# Mutating a nanobody against the helix-turn-helix domain of PdxR

The target is the GntR-type helix-turn-helix domain of PdxR, a transcriptional regulator of pyridoxine biosynthesis in Corynebacterium glutamicum. The starting design is a 125-residue nanobody (VHH).

Target sequence: TSIPTQLTEQIRRLVARGILTPGDPLPSSRSLSTQLGVSRGSVVTAYDQLAGEGYLSTARGSGTTINPD

Starting nanobody: DVQLVESGGGSVQAGGSLRLSCAASGKTFSINAMGWFRQAPGKEREGVAAGITSSGNTYYADSVKGRFTVSLDNAENTVYLQMNSLKPEDTALYYCAAFEHVLPNLFTAKSVDYWGQGTQVTVSS

This is the structural model for those sequences.
């Protein structure tokens, strides 16, 4: 299983469990890739997938946050 | 299902060292990070250290940085905590924890997927 797929699934689970709630910030893709020791591209791919699924939004100046519902 | 079994606790004088071990068994393929929490009498359980199984990256509470080292043996599904320069305030029940995620800012008690039963560490002055 690819790293972007694993990360996407893990974040989905945290939202479903209520650990990540609407408005909660996620680390930037650069910061998270450094913390995890993975390519930034892998994190961007996961964040893009989650954004496409409606889980998160990225706004200039506001970073990446968990969407309502 | 996953079971976690800690060992290595005990009593030691201040300045001493202990090494804790925690072995995971069961459906361990779902474990993405392992770590340690501790709870002193009358206090809330707090995170101590954690490591990500895939990268080996580690994270520590400020109070233990430079004194404790977490390490993982992926082949044995085992996490260790080497505790050096122990202080009386390190006295606590130490719990092994396993996470089904890798987000370091969420290595908190609320996101733990599996807990061990705990092993006592007592540091006398």
């Amino acid at each position: 299983t690819s790293i972007p797929t694993q990360l996407t699934e893990q974040i989905r689970r945290l939202v479903a469990r209520g650990i990540l709630t609407p408005g909660d910030p996620l680390p930037s893709s650069r910061s998270l890739s450094t913390q995890l020791g993975v390519s930034r591209g892998s994190v961007v791919t996961a964040y893009d997938q989650l954004a496409g699924e409606g889980y998160l939004s990225t706004a200039r100046g506001s970073g990446t946050t968990i969407n309502p519902d | 299902d996953v079971q976690l079994v800690e060992s290595g606790g005990g009593s030691v004088q201040a300045g001493g060292s202990l090494r804790l071990s925690c072995a995971a068994s069961g459906k361990t393929f779902s474990i993405n990070a392992m770590g340690w929490f501790r709870q002193a009498p009358g206090k809330e359980r707090e995170g101590v250290a954690a490591g990500i199984t895939s990268s080996g990256n580690t994270y520590y509470a400020d109070s233990v940085k430079g004194r404790f080292t977490v390490s993982l043996d992926n082949a044995e599904n085992t996490v260790y905590l080497q505790m050096n320069s122990l202080k009386p305030e390190d006295t606590a029940l130490y719990y092994c924890a396993a996470f089904e995620h890798v987000l370091p800012n969420l290595f908190t008690a609320k996101s733990v997927d599996y807990w061990g039963q705990g092993t006592q560490v007592t540091v006398s002055s």

Residues are numbered sequentially along each chain, not by an antibody scheme. Every structure and binding outcome here is a computed prediction, not an experimental measurement.

The nanobody sits mainly on its CDR3 loop. Its H101, V102, L103 and P104 cover a largely nonpolar patch formed by the target's helical residues Q10, L14, L32, Q35 and L36, while its L106 and S111 lie against target loop residues L20 and I19. The binder's E100 forms a salt bridge with target R13, and its D113 pairs with R13 and R17.

From CDR2, I52 rests on target L36, and N57 and Y59 hydrogen-bond to the backbone of target Q35. In CDR1, N32 hydrogen-bonds to target Q10.

Each variant is built on, and compared with, the best design so far, called the working design.

## N105Q

The binder's N105, in CDR3, only grazes target P25 and P27. There is reason to expect that N105Q makes binding neither stronger nor weaker. The longer glutamine settles against P27, but this small addition apparently counts for little, and the mutation is not kept.

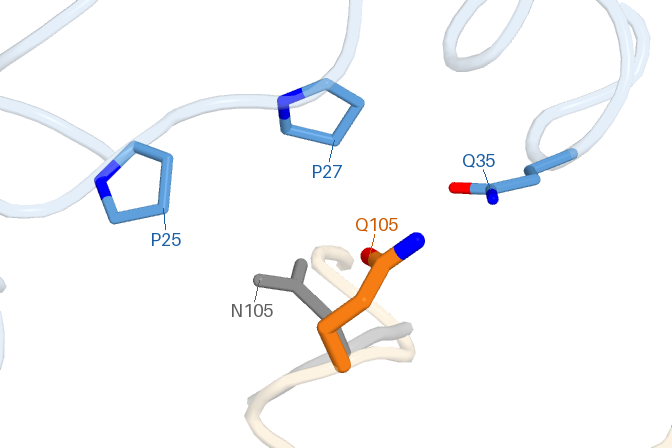
N105Q beside target P25, P27 and Q35, with the old side chain gray, the new one orange and target residues blue. Only one of the repeated predictions is pictured each time, with dashes for its possible hydrogen bonds; a bond that most other predictions lack is treated as absent in the text.

## Y59E/E100Q

This pair changes Y59 in CDR2, which hydrogen-bonds to the target's Q35 backbone, and E100 in CDR3, which pairs with target R13. The predicted binding verdict is unfavorable. The variant has no reliable pose from which to read new contacts. Glutamine keeps glutamate's shape but lacks its charge, so losing the salt bridge is a plausible cause, although Y59E may also contribute.

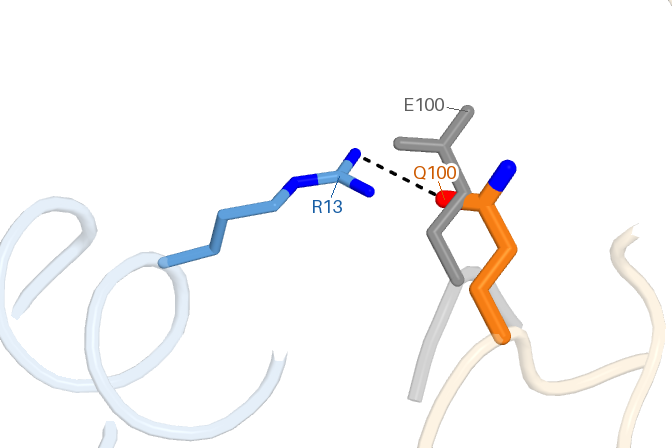
E100Q with target R13.

## E100R

Here the binder's E100, the partner of target R13, changes alone. E100R is predicted to be a major setback for binding, and the complex can no longer be modelled with confidence. Arginine would replace attraction to R13 with repulsion. Both substitutions at this position are consistent with a need for negative charge.

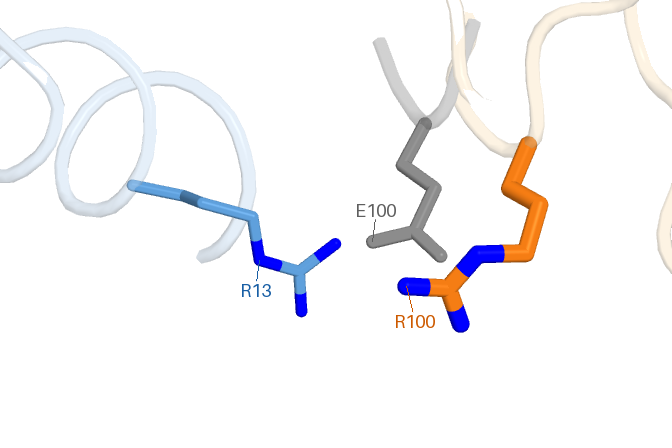
E100R with target R13.

## V102G/S111L

In CDR3, V102 rests on target L36 and hydrogen-bonds through its backbone to Q10, while S111 lies against target I19. The binder is changed by V102G/S111L, and severe impairment is expected to follow. No dependable pose emerges. Glycine removes a nonpolar side chain and loosens the loop, and leucine may crowd I19, but the effects cannot be separated.

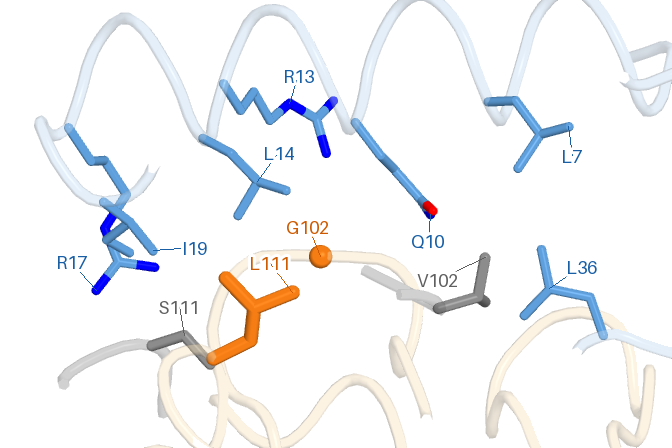
V102G/S111L among target residues including Q10, I19 and L36.

## V112H

The binder's V112, also in CDR3, makes only glancing contact with target R17. V112H is expected to make binding weaker, and the variant's placement is uncertain. So faint a contact does not explain the loss. Histidine might disturb the loop next to D113, but that is conjecture.

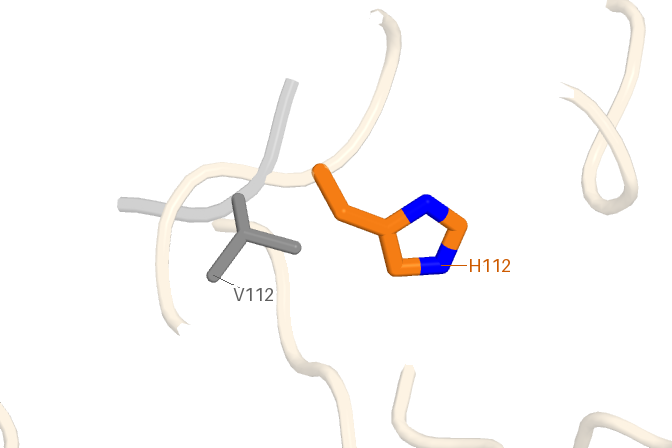
V112H, with no target residue close enough to be drawn.

## N32I/N57T

The binder's N32, in CDR1, hydrogen-bonds to target Q10, and its N57, in CDR2, to the Q35 backbone. For N32I/N57T, the computed verdict is strongly unfavorable, with no trustworthy pose. Isoleucine has no side-chain group for hydrogen bonding, and the shorter, branched threonine may meet the target poorly. Either could be responsible.

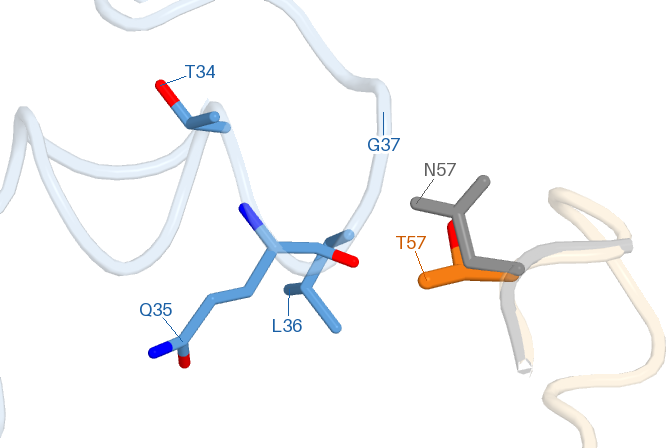
N57T laid onto the working design's pose, near target T34, Q35, L36 and G37.

## Y59H/L103A

Alongside Y59, the CDR2 partner of the target's Q35 backbone, this variant changes L103, which extends from CDR3 onto target L14 and L32. Together the mutations are a large predicted setback, and the binding arrangement is unresolved. Alanine would leave much of that nonpolar patch uncovered, though Y59H may share the blame.

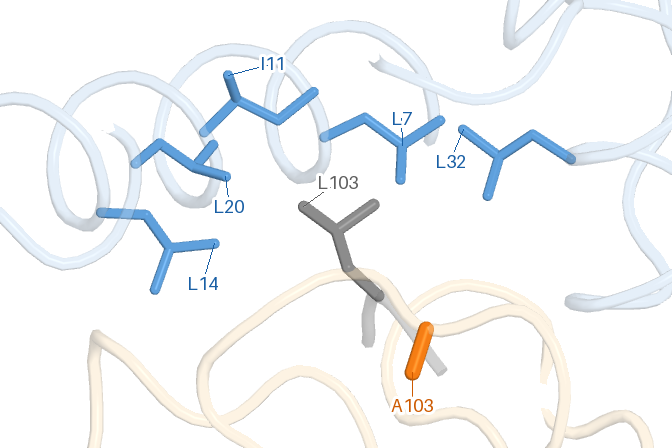
L103A facing target L7, I11, L14, L20 and L32.

## V102R

The binder's V102, which meets target Q10 and L36, now changes alone. With V102R, a steep drop in binding is predicted, and no convincing pose is found. A long, charged side chain probably suits neither the space nor the nonpolar surface beside L36.

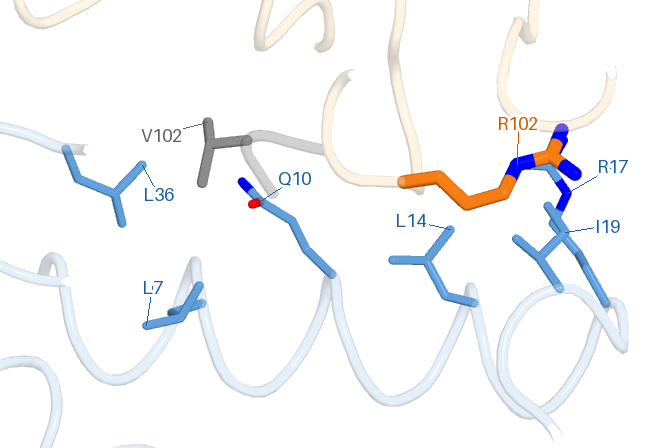
V102R laid onto the working design's pose, with target residues including L7, Q10, L14 and L36.

## D113N

In CDR3, D113 forms salt bridges with target R13 and R17. There is reason to expect that D113N makes binding far weaker. The model cannot place this variant reliably. Because asparagine is nearly the same size as aspartate, the result points to the negative charge as what matters beside these arginines.

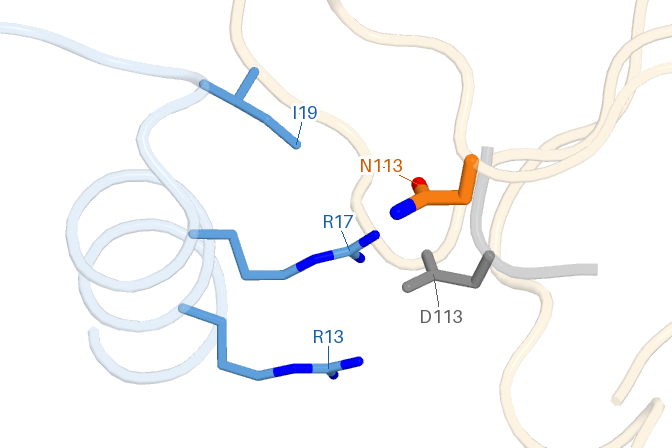
D113N near target R13, R17 and I19.

## Y59H/L103Y

The binder's Y59, at the target's Q35 backbone, again becomes histidine, while L103, on target L14 and L32, becomes tyrosine. The predicted verdict is very unfavorable, and the pose is uncertain. Burying a hydroxyl among nonpolar residues could be costly, but the accompanying Y59H prevents a firm conclusion about tyrosine.

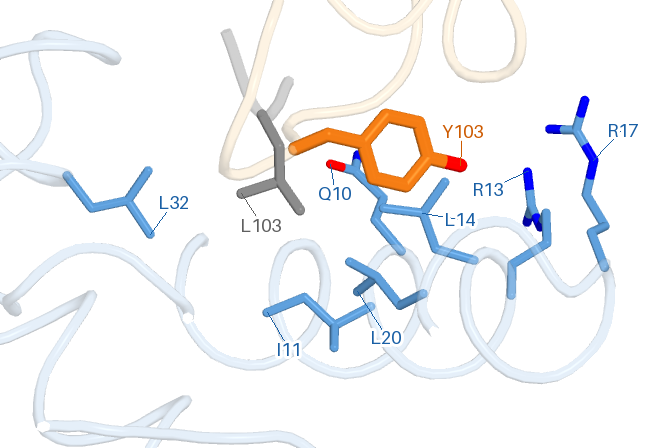
L103Y among target residues including I11, L14, L20 and L32.

## P104T/L106Y

In CDR3, P104 lies against target Q35 and L36, and L106 against target L20. Introduced into this binder, P104T/L106Y is a predicted improvement, and the variant becomes the working design.

T104 only brushes Q35, whereas Y106 covers I19 and L20 and hydrogen-bonds to the target's P25 backbone. Elsewhere, the binder's S54 gains a hydrogen bond to the L36 backbone and its L103 reaches P27, while the Y59–Q35 and V102–Q10 hydrogen bonds disappear. Tyrosine seems suited to a loop offering both nonpolar side chains and an accessible backbone. Removing proline may also let CDR3 resettle, so neither mutation takes sole credit.

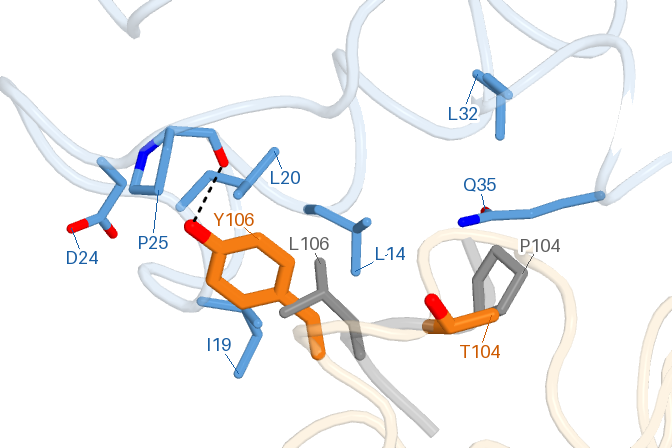
P104T/L106Y with target residues including I19, L20, P25 and Q35.

## L103F

The binder's L103 now contacts target L14, L20, P27 and L32. Changing it to phenylalanine is predicted to impair binding severely, leaving no dependable pose. The side chain remains nonpolar, so the likelier difficulty is accommodating a larger, rigid ring with the surrounding binder residues as they stand.

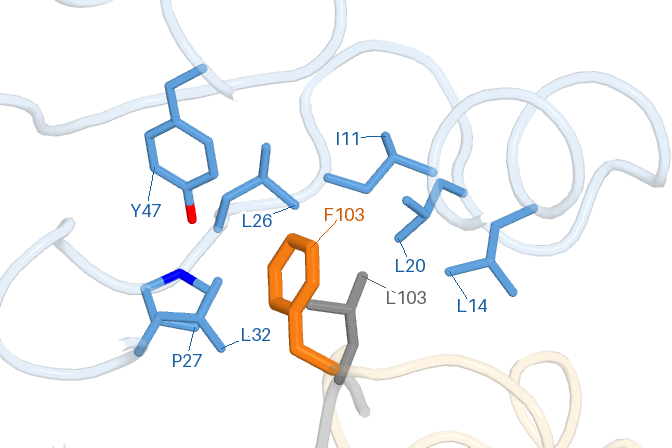
L103F among target residues including I11, L14, L26, P27 and L32.

## F99G/Y106L

In CDR3, F99 has no lasting target contact, while Y106 engages target I19, L20 and the P25 backbone. F99G/Y106L is expected to make binding much weaker, and its pose is unresolved. Returning to leucine removes the hydrogen-bonding hydroxyl. Glycine at 99 may also deprive the loop of internal support, so this is not a clean test of Y106.

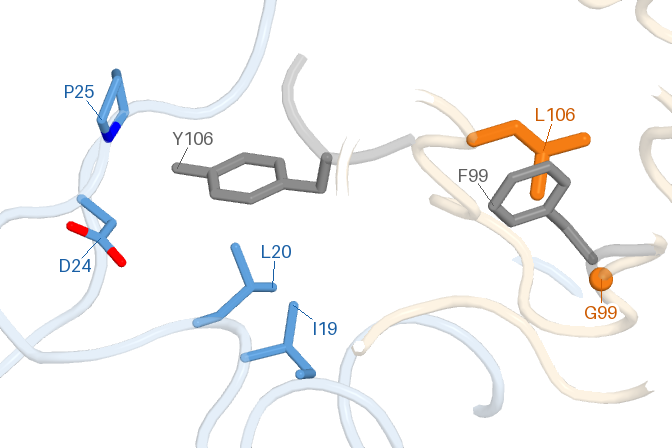
F99G/Y106L laid onto the working design's pose, near target I19, L20, D24 and P25.

## I52F

In the working design, CDR2's I52 only skims target Q35 and L36. For I52F, the computed verdict is strongly unfavorable, with no reliable placement. Such light contact explains little, although the ring may crowd the target or neighboring binder residues.

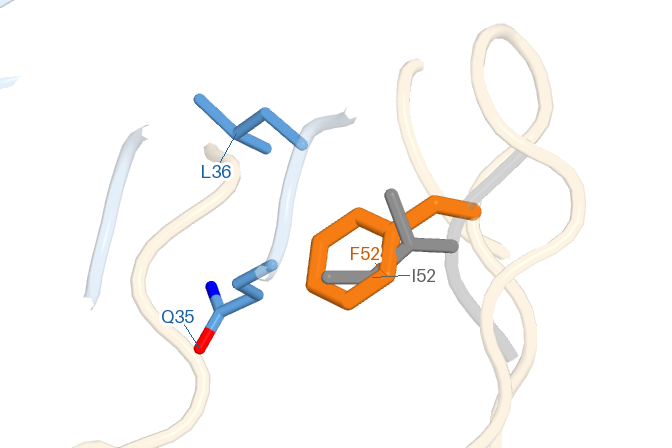
I52F beside target Q35 and L36.

## Y59H/S111D

The binder's Y59 now makes only marginal contact with target Q35, while S111 still lies against I19. Y59H/S111D is predicted to be a serious setback and yields no convincing pose. Aspartate would put a charge against a nonpolar side chain. However, every variant containing Y59H has fared badly, and none isolates it.

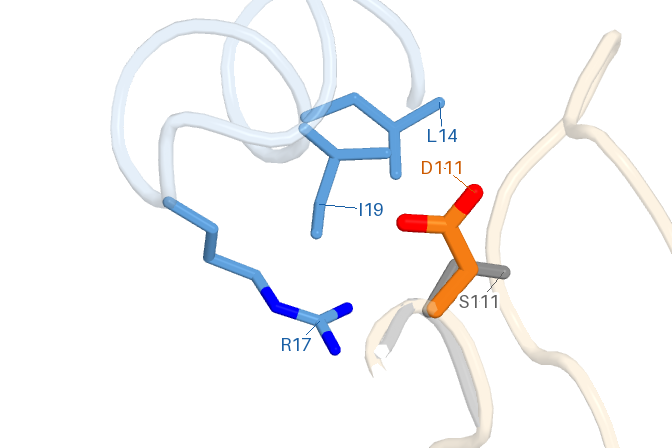
S111D laid onto the working design's pose, near target L14, R17 and I19.

## I52Q/H101L

The binder's I52 lightly touches target Q35 and L36, and H101, in CDR3, rests on target L14. After I52Q/H101L, a large loss of binding is expected, and the pose is uncertain. Glutamine makes position 52 polar, while leucine replaces a flat ring with a branched side chain. Either might spoil the fit.

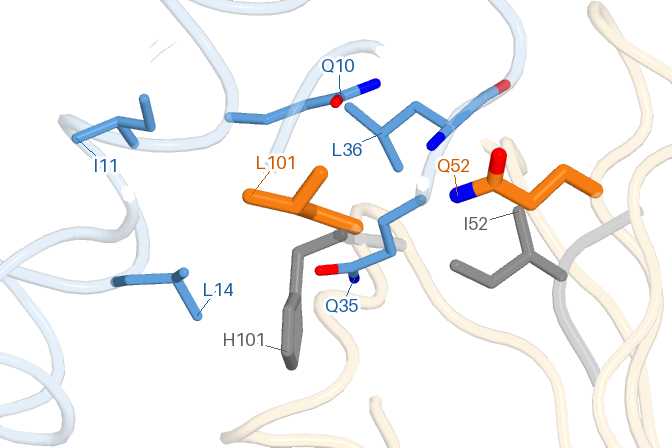
I52Q/H101L with target Q10, I11, L14, Q35 and L36.

## N57Y

In the working design, CDR2's N57 hydrogen-bonds to the backbone of target T34 and Q35. There is reason to expect that N57Y makes binding far stronger, and it is carried forward.

Y57 gives up those hydrogen bonds and lies against Q35. The binder's S54 loses its bond to the L36 backbone, while the V102 backbone regains its bond to target Q10. A broad ring against this helix end may be worth more than exposed hydrogen bonds, for which water competes, and may seat CDR3 better. The earlier threonine offered no such surface.

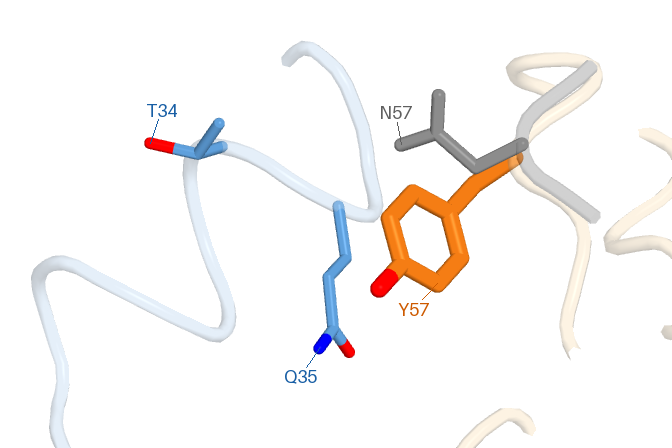
N57Y beside target T34 and Q35.

## V102F/L103D

The binder's V102 again meets target Q10 and L36, and L103 contacts L14, P27 and L32. The predicted verdict on V102F/L103D is very unfavorable, with no trustworthy pose. Aspartate would bury a charge in a nonpolar pocket, and phenylalanine may be too bulky at 102. Their separate costs are unknown.

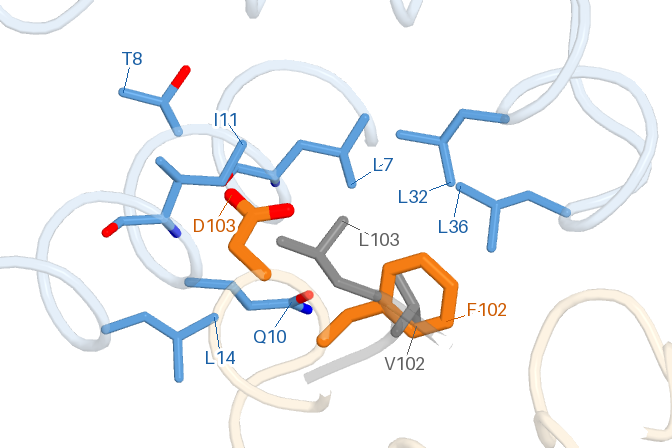
V102F/L103D laid onto the working design's pose, with target residues including Q10, L14, L32 and L36.

## L103F/N105Q

This variant combines CDR3 mutations previously tried separately. L103 contacts target L14, P27 and L32, while N105 grazes P25 and P27. Introduced together, they are a predicted improvement and join the working design.

F103 keeps leucine's contacts and extends to target I11 and L26, while Q105 only brushes P25, L26 and P27. The ring appears to fill the pocket more completely. Yet L103F alone was strongly disfavored before Y57 was present, and N105Q was neutral in the starting design. Y57, Q105 or both may help accommodate the ring, but the contacts do not show how. A mutation's value can depend on the sequence around it.

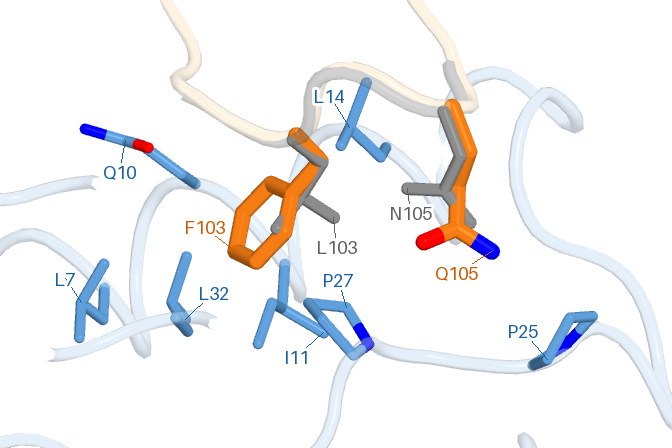
L103F/N105Q with target residues including I11, L14, P25, P27 and L32.

## The final design

The best design overall carries N57Y/L103F/P104T/N105Q/L106Y. It is predicted to bind far better than the starting nanobody, and its interface is modelled with confidence.

Final nanobody: DVQLVESGGGSVQAGGSLRLSCAASGKTFSINAMGWFRQAPGKEREGVAAGITSSGYTYYADSVKGRFTVSLDNAENTVYLQMNSLKPEDTALYYCAAFEHVFTQYFTAKSVDYWGQGTQVTVSS

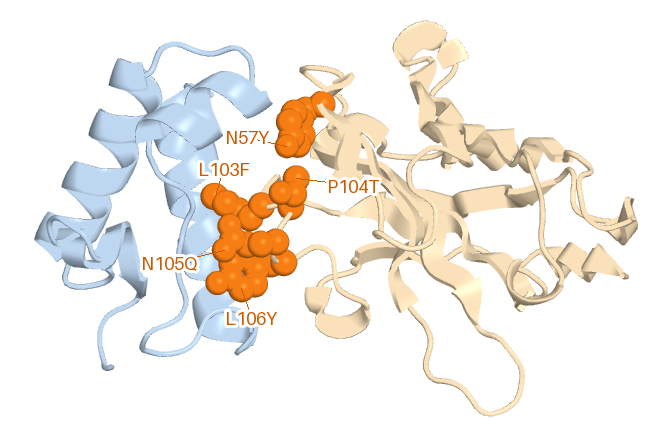
The whole final complex, with the target pale blue, the binder pale orange and side chains that differ from the start as orange spheres.

## What this target wants from a binder

The predictions favor a nonpolar center with aromatic support on either side. The binder's F103 occupies the pocket formed by target I11, L14, L26, P27 and L32, although phenylalanine is favored only alongside Y57 and Q105, and leucine serves otherwise. On one side, Y106, introduced with T104, covers the target's I19, L20 and P25 and hydrogen-bonds to the P25 backbone. On the other, Y57 lies against target Q35 and provides the clearest gain from a single mutation.

Around this center, the models favor keeping the binder's I52 and V102 as moderate-sized nonpolar residues against target L36, H101 against Q10 and L14, and a small, uncharged S111 against I19. Backbone hydrogen bonds complete the interface, linking binder S55 to target Q35, V102 to Q10 and K110 to R17. The target's R13 and R17 call for acidic partners, supplied by E100 and D113.

The predictions argue most clearly against neutralizing D113, reversing the charge at 100, or placing arginine at 102, phenylalanine at 52 or histidine at 112. Paired mutations add more tentative warnings against shrinking 102 or 103, burying charge at 103, and replacing Y59 or S111.